Interviewer: The target is a spore coat protein from Clostridia, possibly just one domain: MKNSKREITLNEYDSLEDMLFMEKSLMREYCTAIFSARRKETRVYLVEAFSSVAEDVFFLEDLLAARADQKEKD

The starting binder is a nanobody, numbered sequentially: QVQLVESGGGLVQAGGSLRLSCAASGSTFTILFVGWYRQAPGKERELVAAIAFDDEILYADSVKGRFTISRDNAKNTVYLQMNSLKPEDTAVYYCNFVVMEYTDDGSRVKDYWGKGTPVTVSS

The two are predicted to dock like this:
């Protein structure tokens, strides 16, 4: 029996969960880079870049919490 | 503004122990990561230990197995338990808080440093 072509359904919730996982992994890499930075100028740059990722993570967490509430009610 | 208060440093003989504390107070904030750095005379500041936002802990290789970082979130306090101290551990130790700080103008990541606490380990 040949496998049928599996339809890939865009699921907003699953896509946002994937993005959150990736953003948290990026936050971790920024933490490592900040800890390893030797020059003050490099650290300032990395902390500023890190702040953007941290804001994205907080936004995604809030968005997913709202979507989880809707999913449970279904 | 956030204020950092460090304590626990001093003079100790090799093989001894010290416990450093650093308490943060002031503005409303969420901790993104917190840790300890040290700087010996004539050397660059280096990481000692840190706790990241997801509670993962990182140690410098030179202190693994001897130092333990911990925190008390209710008190916004980070600790460094330093055991089996060596003369090479002599430095000024700085606590570091990187936080998301909330003000009337919005939120902003801020990088706070303590004033430093000297640790001297005599041979």
């Amino acid at each position: 029996m040949k496998n049928s072509k599996r339809e890939i359904t865009l699921n907003e919730y699953d896509s946002l969960e994937d993005m959150l996982f990736m953003e948290k992994s990026l936050m971790r890499e920024y933490c490592t880079a900040i800890f390893s930075a030797r020059r003050k100028e490099t650290r300032v740059y990395l902390v500023e870049a890190f702040s953007s990722v941290a804001e994205d993570v907080f936004f995604l967490e809030d968005l997913l919490a709202a979507r989880a509430d809707q999913k449970e009610k279904d | 503004q956030v204020q950092l208060v460090e304590s626990g440093g001093g003079l100790v003989q090799a093989g001894g122990s010290l416990r450093l504390s650093c308490a943060a107070s002031g503005s409303t904030f969420t901790i993104l990561f917190v840790g300890w750095y040290r700087q010996a005379p004539g050397k660059e500041r280096e990481l000692v230990a840190a706790i990241a936002f997801d509670d993962e802990i990182l140690y410098a290789d030179s202190v693994k197995g001897r130092f333990t970082i911990s925190r008390d979130n209710a008190k916004n306090t980070v600790y460094l338990q330093m055991n089996s101290l060596k003369p090479e551990d002599t430095a000024v130790y700085y606590c570091n808080f990187v936080v998301m700080e909330y003000t009337d103008d919005g939120s902003r990541v801020k990088d706070y440093w303590g004033k430093g606490t000297p640790v001297t380990v005599s041979s």

Where does it sit?

Designer: On a mostly helical surface, where the target's hydrophobic C31, I34, F35, V47, F50 and F58 mix with charged R28, R38, R43 and E55. Every structure and outcome here is computed, not measured.

Interviewer: Binder V109, in CDR3, rests against target S51. With V109G, does predicted binding drop?

Designer: No, it climbs. Glycine's backbone hydrogen-bonds to S51, and binder L32, F53 and V98 gain packing on target S51, F50 and V47, respectively. Removing the side chain probably allows a closer fit. This mutant becomes the parent.

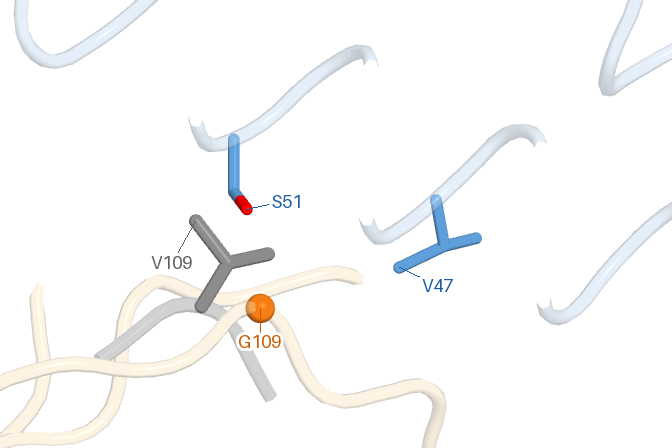
V109G near target V47 and S51, with the old side chain gray, the new orange and target residues blue. Here and below, any dashes link polar atoms that lie close in one sampled model; the description keeps to bonds found in a majority of the models.

Interviewer: M100, also in CDR3, lies against target S51 and E55. Does M100R favour or disfavour binding?

Designer: It strongly disfavours predicted binding, and no reliable pose emerges. Despite the nearby glutamate, this spot seems to prefer nonpolar packing.

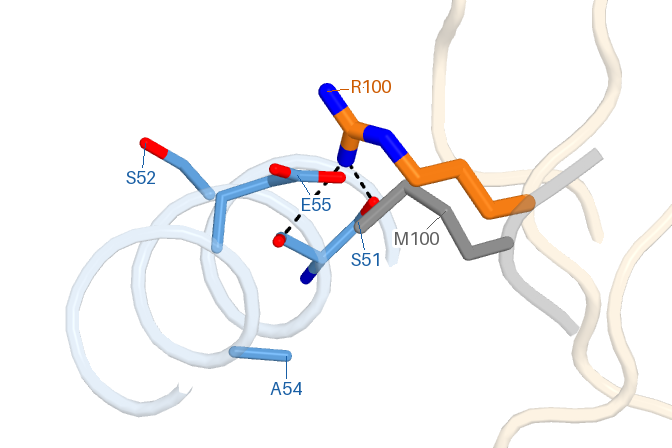
M100R near target S51, A54 and E55.

Interviewer: D54 in CDR2 salt-bridges target R28. D111 in CDR3 salt-bridges target R43 and touches V47. What happens with D54E/D111G?

Designer: Predicted binding deteriorates sharply, leaving the placement uncertain. Glutamate keeps its charge while glycine cannot pair with R43, so I suspect D111G, though the two are not separated.

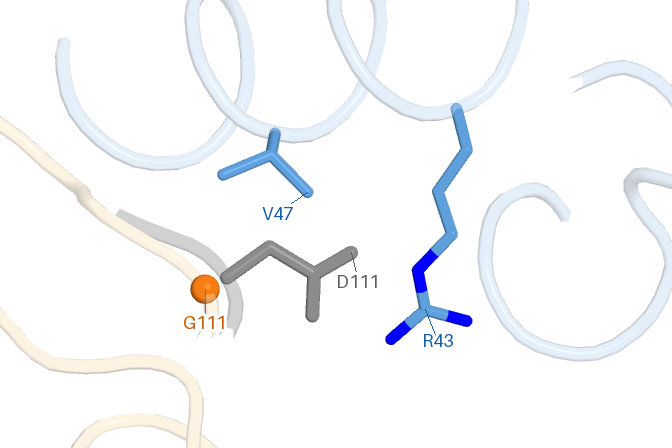
D111G overlaid on the parent's pose, near target R43 and V47.

Interviewer: F53 in CDR2 covers target K24, M27, R28, C31 and F50. Would F53V/D111N, also replacing the partner of target R43, be a stronger or weaker candidate?

Designer: Much weaker, it seems, with no dependable model of the complex. Valine covers less surface and asparagine lacks the charge; either could be responsible.

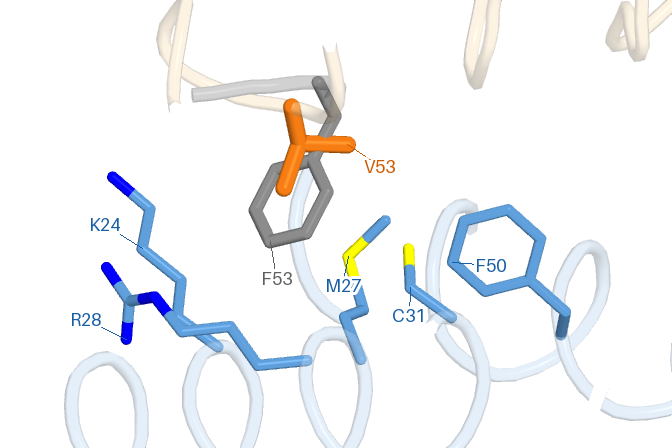
F53V overlaid on the parent's pose, near target K24, M27, R28, C31 and F50.

Interviewer: What consequence does D54Y have, replacing the aspartate paired with target R28?

Designer: Computed binding becomes weaker. Tyrosine touches target K24 and hydrogen-bonds to E61, while binder F53 trades target F50 for V57. These gains apparently cannot repay the lost salt bridge.

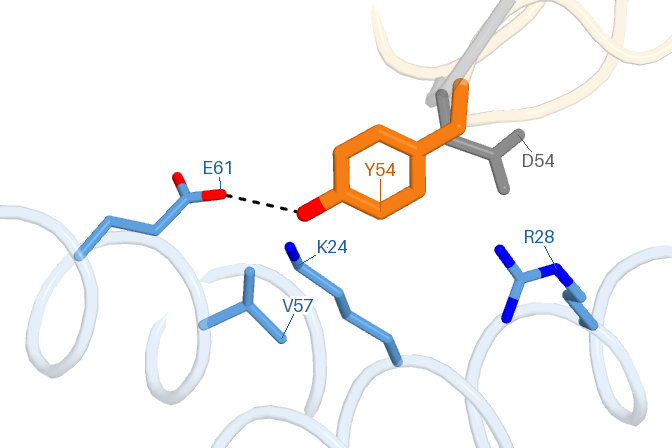
D54Y near target K24, R28, V57 and E61.

Interviewer: Judge D111M, alone at the position touching target R43 and V47. Does binding drop?

Designer: Yes, predicted binding drops steeply, and the pose becomes unreliable. Methionine could pack but cannot form a salt bridge, suggesting the charge matters here.

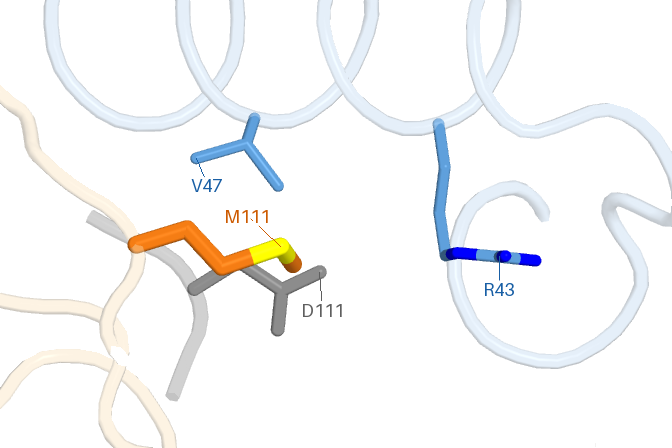
D111M near target R43 and V47.

Interviewer: A50 in CDR2 touches target F35. Does A50V/D111Y, again altering the partner of target R43, favour binding?

Designer: The prediction disfavours it heavily and gives no trustworthy arrangement. Losing the aspartate could suffice, so we learn little about A50V.

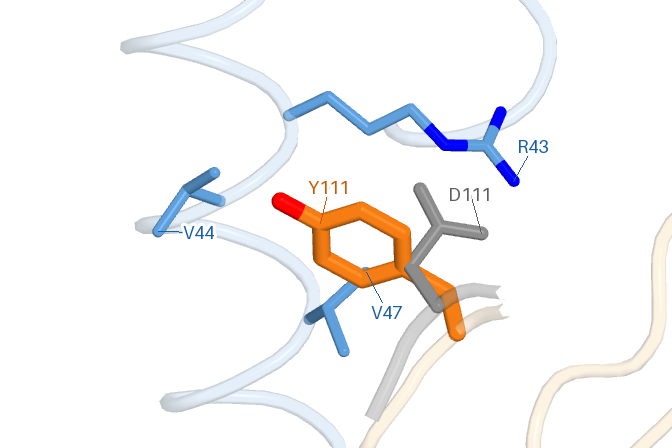
D111Y overlaid on the parent's pose, near target R43, V44 and V47.

Interviewer: In CDR3, N96 hydrogen-bonds to target R43, and S107 to target E55. What happens with N96D/S107E?

Designer: Binding is predicted to deteriorate. D96 gains a salt bridge to R43, but E107 puts negative charge beside E55. That repulsion may outweigh the gain.

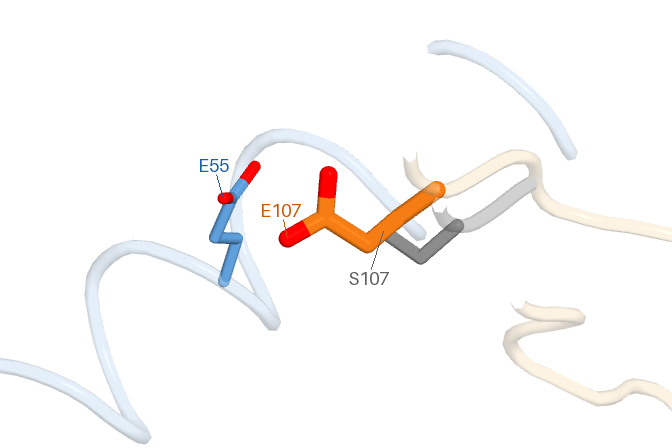
S107E near target E55.

Interviewer: L58 in CDR2 packs against target F35, and Y102 in CDR3 grazes target F58. Is L58R/Y102L stronger or weaker?

Designer: Neither; the models seem equivalent, so the parent stays. Arginine keeps the F35 contact and hydrogen-bonds to target T32, while L102 makes no lasting contact. Binder E56 and S107 lose their links to target R28 and E55, perhaps cancelling the gain.

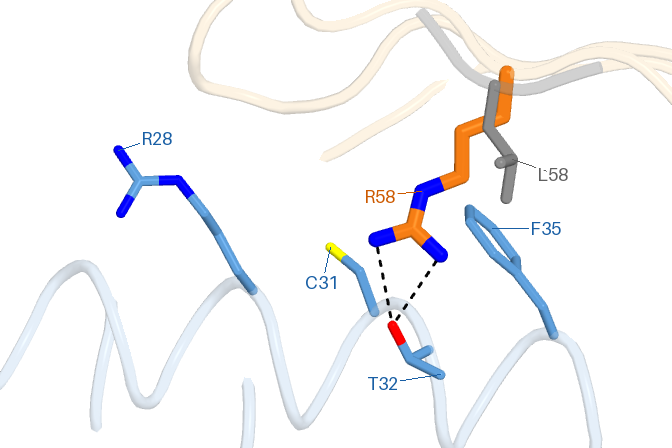
L58R near target R28, C31, T32 and F35.

Interviewer: F33 in CDR1 sits against target C31, I34, F35 and F50, while S107 bonds to target E55. What does F33R/S107K do?

Designer: Predicted binding becomes far weaker, without a credible pose. Burying arginine in that hydrophobic patch is the likely cost, though the lysine may contribute.

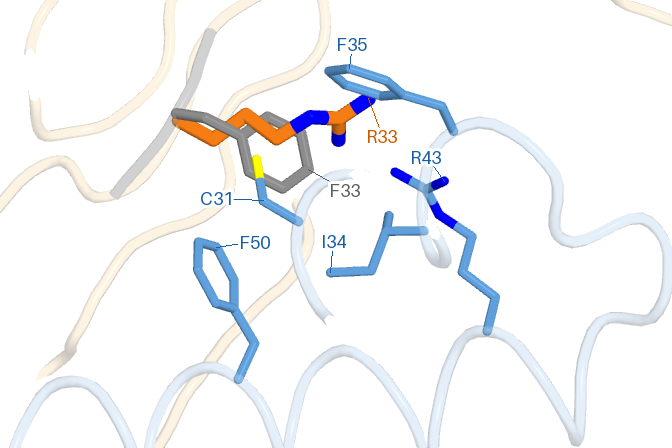
F33R near target C31, I34, F35, R43 and F50.

Interviewer: L32 in CDR1 touches target F50, S51 and A54. Does binding drop with L32Q?

Designer: Yes, in the prediction. Glutamine keeps only F50, which binder V98 stops touching. A polar amide probably suits this largely nonpolar surface poorly.

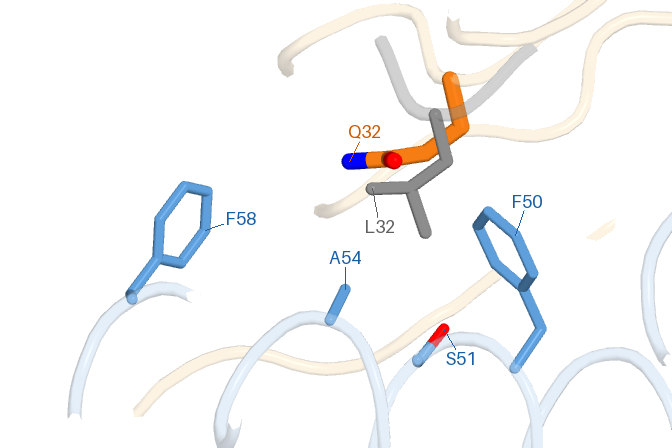
L32Q near target F50, S51, A54 and F58.

Interviewer: M100 touches target S51 and E55, and G109's backbone bonds to S51. Does M100K/G109W favour or disfavour binding?

Designer: It greatly disfavours modelled binding, with no clear placement. Lysine repeats the positive charge at 100, and tryptophan may crowd the target helix. Either could explain it.

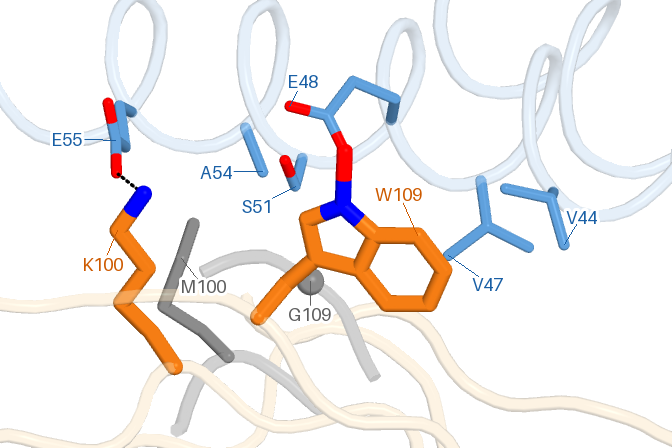
M100K/G109W near target V47, E48, S51, A54 and E55.

Interviewer: Y102 brushes target F58, and D111 pairs with target R43. What happens with Y102F/D111M?

Designer: Predicted binding deteriorates badly, and the pose is again doubtful. D111M does this alone, and Y102F offers no evident rescue.

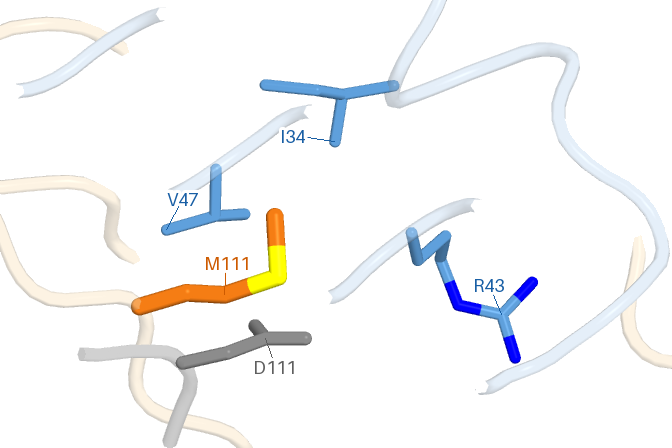
D111M near target I34, R43 and V47.

Interviewer: Would L32S, replacing the leucine on target F50, S51 and A54, be stronger or weaker?

Designer: Weaker, the models suggest. Serine retains only F50, and binder V98 loses target V47. Like glutamine, it probably supplies too little hydrophobic surface.

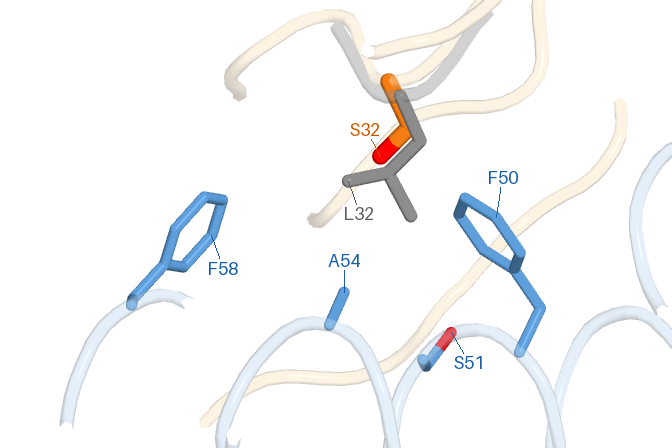
L32S near target F50, S51, A54 and F58.

Interviewer: T30 in CDR1 just reaches target F58. What consequence does T30L/L32W have, also changing that leucine on target F50, S51 and A54?

Designer: Essentially none for predicted binding, so the parent stays. Both new residues pack against F58, and tryptophan keeps the old leucine's contacts while hydrogen-bonding to S51. However, binder G109 loses its S51 bond and V98 its F50 contact, which may offset the extra packing.

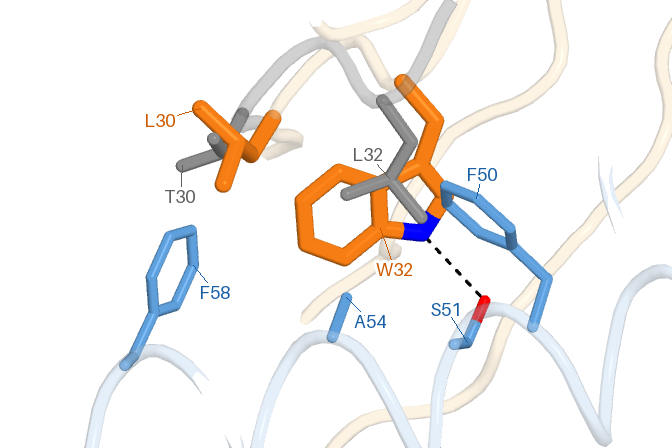
T30L/L32W near target F50, S51, A54 and F58.

Interviewer: Judge G109S, at the backbone bond to target S51. Does binding drop?

Designer: Yes, computed binding drops. Serine touches S51 without that bond, and the packing that binder L32, F53 and V98 gained with glycine disappears. Even a small side chain seems to obstruct the fit.

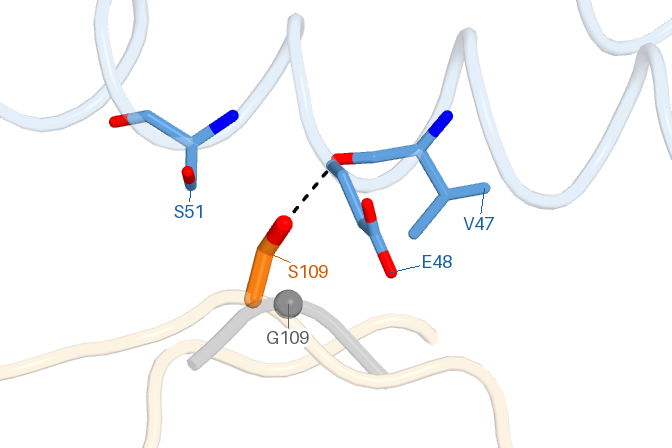
G109S near target V47, E48 and S51.

Interviewer: M100 contacts target S51 and E55, while R108 in CDR3 has no consistent partner. Does M100L/R108T favour or disfavour binding?

Designer: It favours predicted binding and becomes the parent. Leucine packs against target E55 and F58, and threonine grazes E55. Leucine may suit the aromatic ring, but the credit cannot be divided.

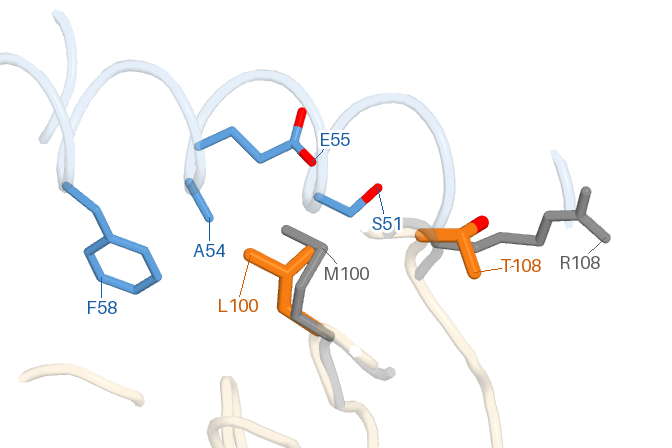
M100L/R108T near target S51, A54, E55 and F58.

Interviewer: F33 now touches target I34, F35 and F50, and L58 touches F35. What happens with F33L/L58K?

Designer: Predicted binding improves, and both are carried forward. Leucine contacts target C31, F35 and F50, while lysine still leans on F35, presumably through its hydrocarbon stem. A smaller hydrophobe may fit better at 33, but neither substitution is tested alone.

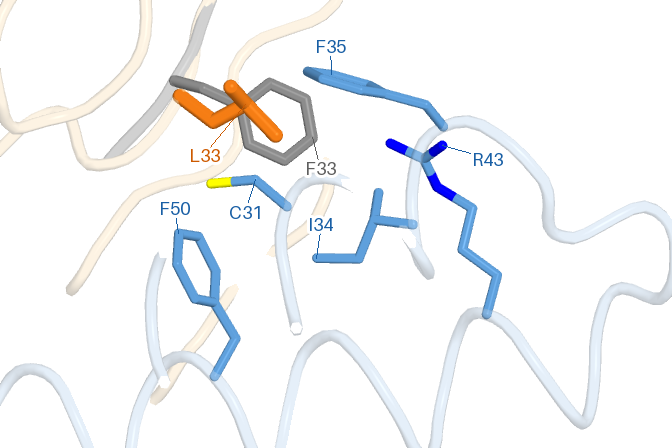
F33L near target C31, I34, F35, R43 and F50.

Interviewer: T30 now packs against target F58, and S107 hydrogen-bonds to target E55. Is T30R/S107T stronger or weaker?

Designer: Neither; it looks equivalent in the prediction, and the parent stays. Arginine keeps the F58 contact, threonine touches E55 without the bond, and binder V98 loses target V47. The contacts don't explain why those losses cost so little.

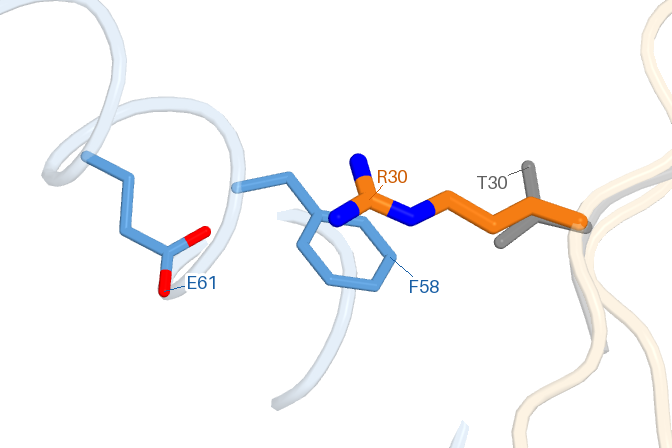
T30R near target F58 and E61.

Interviewer: Which design is best overall?

Designer: The one carrying F33L/L58K/M100L/R108T/V109G, predicted to bind far better than the start, with a confidently modelled interface: QVQLVESGGGLVQAGGSLRLSCAASGSTFTILLVGWYRQAPGKERELVAAIAFDDEIKYADSVKGRFTISRDNAKNTVYLQMNSLKPEDTAVYYCNFVVLEYTDDGSTGKDYWGKGTPVTVSS

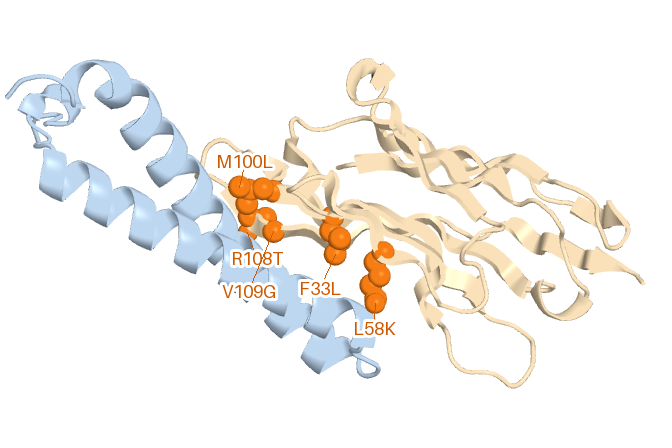
The final complex, with the target pale blue, the binder pale orange and side chains changed from the start as orange spheres.

Interviewer: What does this target want from a binder?

Designer: The predictions favour hydrophobic coverage flanked by salt bridges. Binder L32, L33, F53, V98 and L100 cover the surface around target C31, F35, V47, F50 and F58. Binder D111 pairs with target R43, supported by N96 and framework Y37 and W113. Binder D54 pairs with target R28, and framework E44 with R38. Glycine at binder 109 appears to let the backbone reach target S51, while 30 and 58 seem to tolerate long, charged side chains.

They argue against removing the negative charge at binder 111 or 54, adding a side chain at 109, or putting glutamine or serine at 32 or positive charge at 100. Less certainly, since these come only in pairs, they disfavour arginine at 33 and glutamate at 107, beside target E55.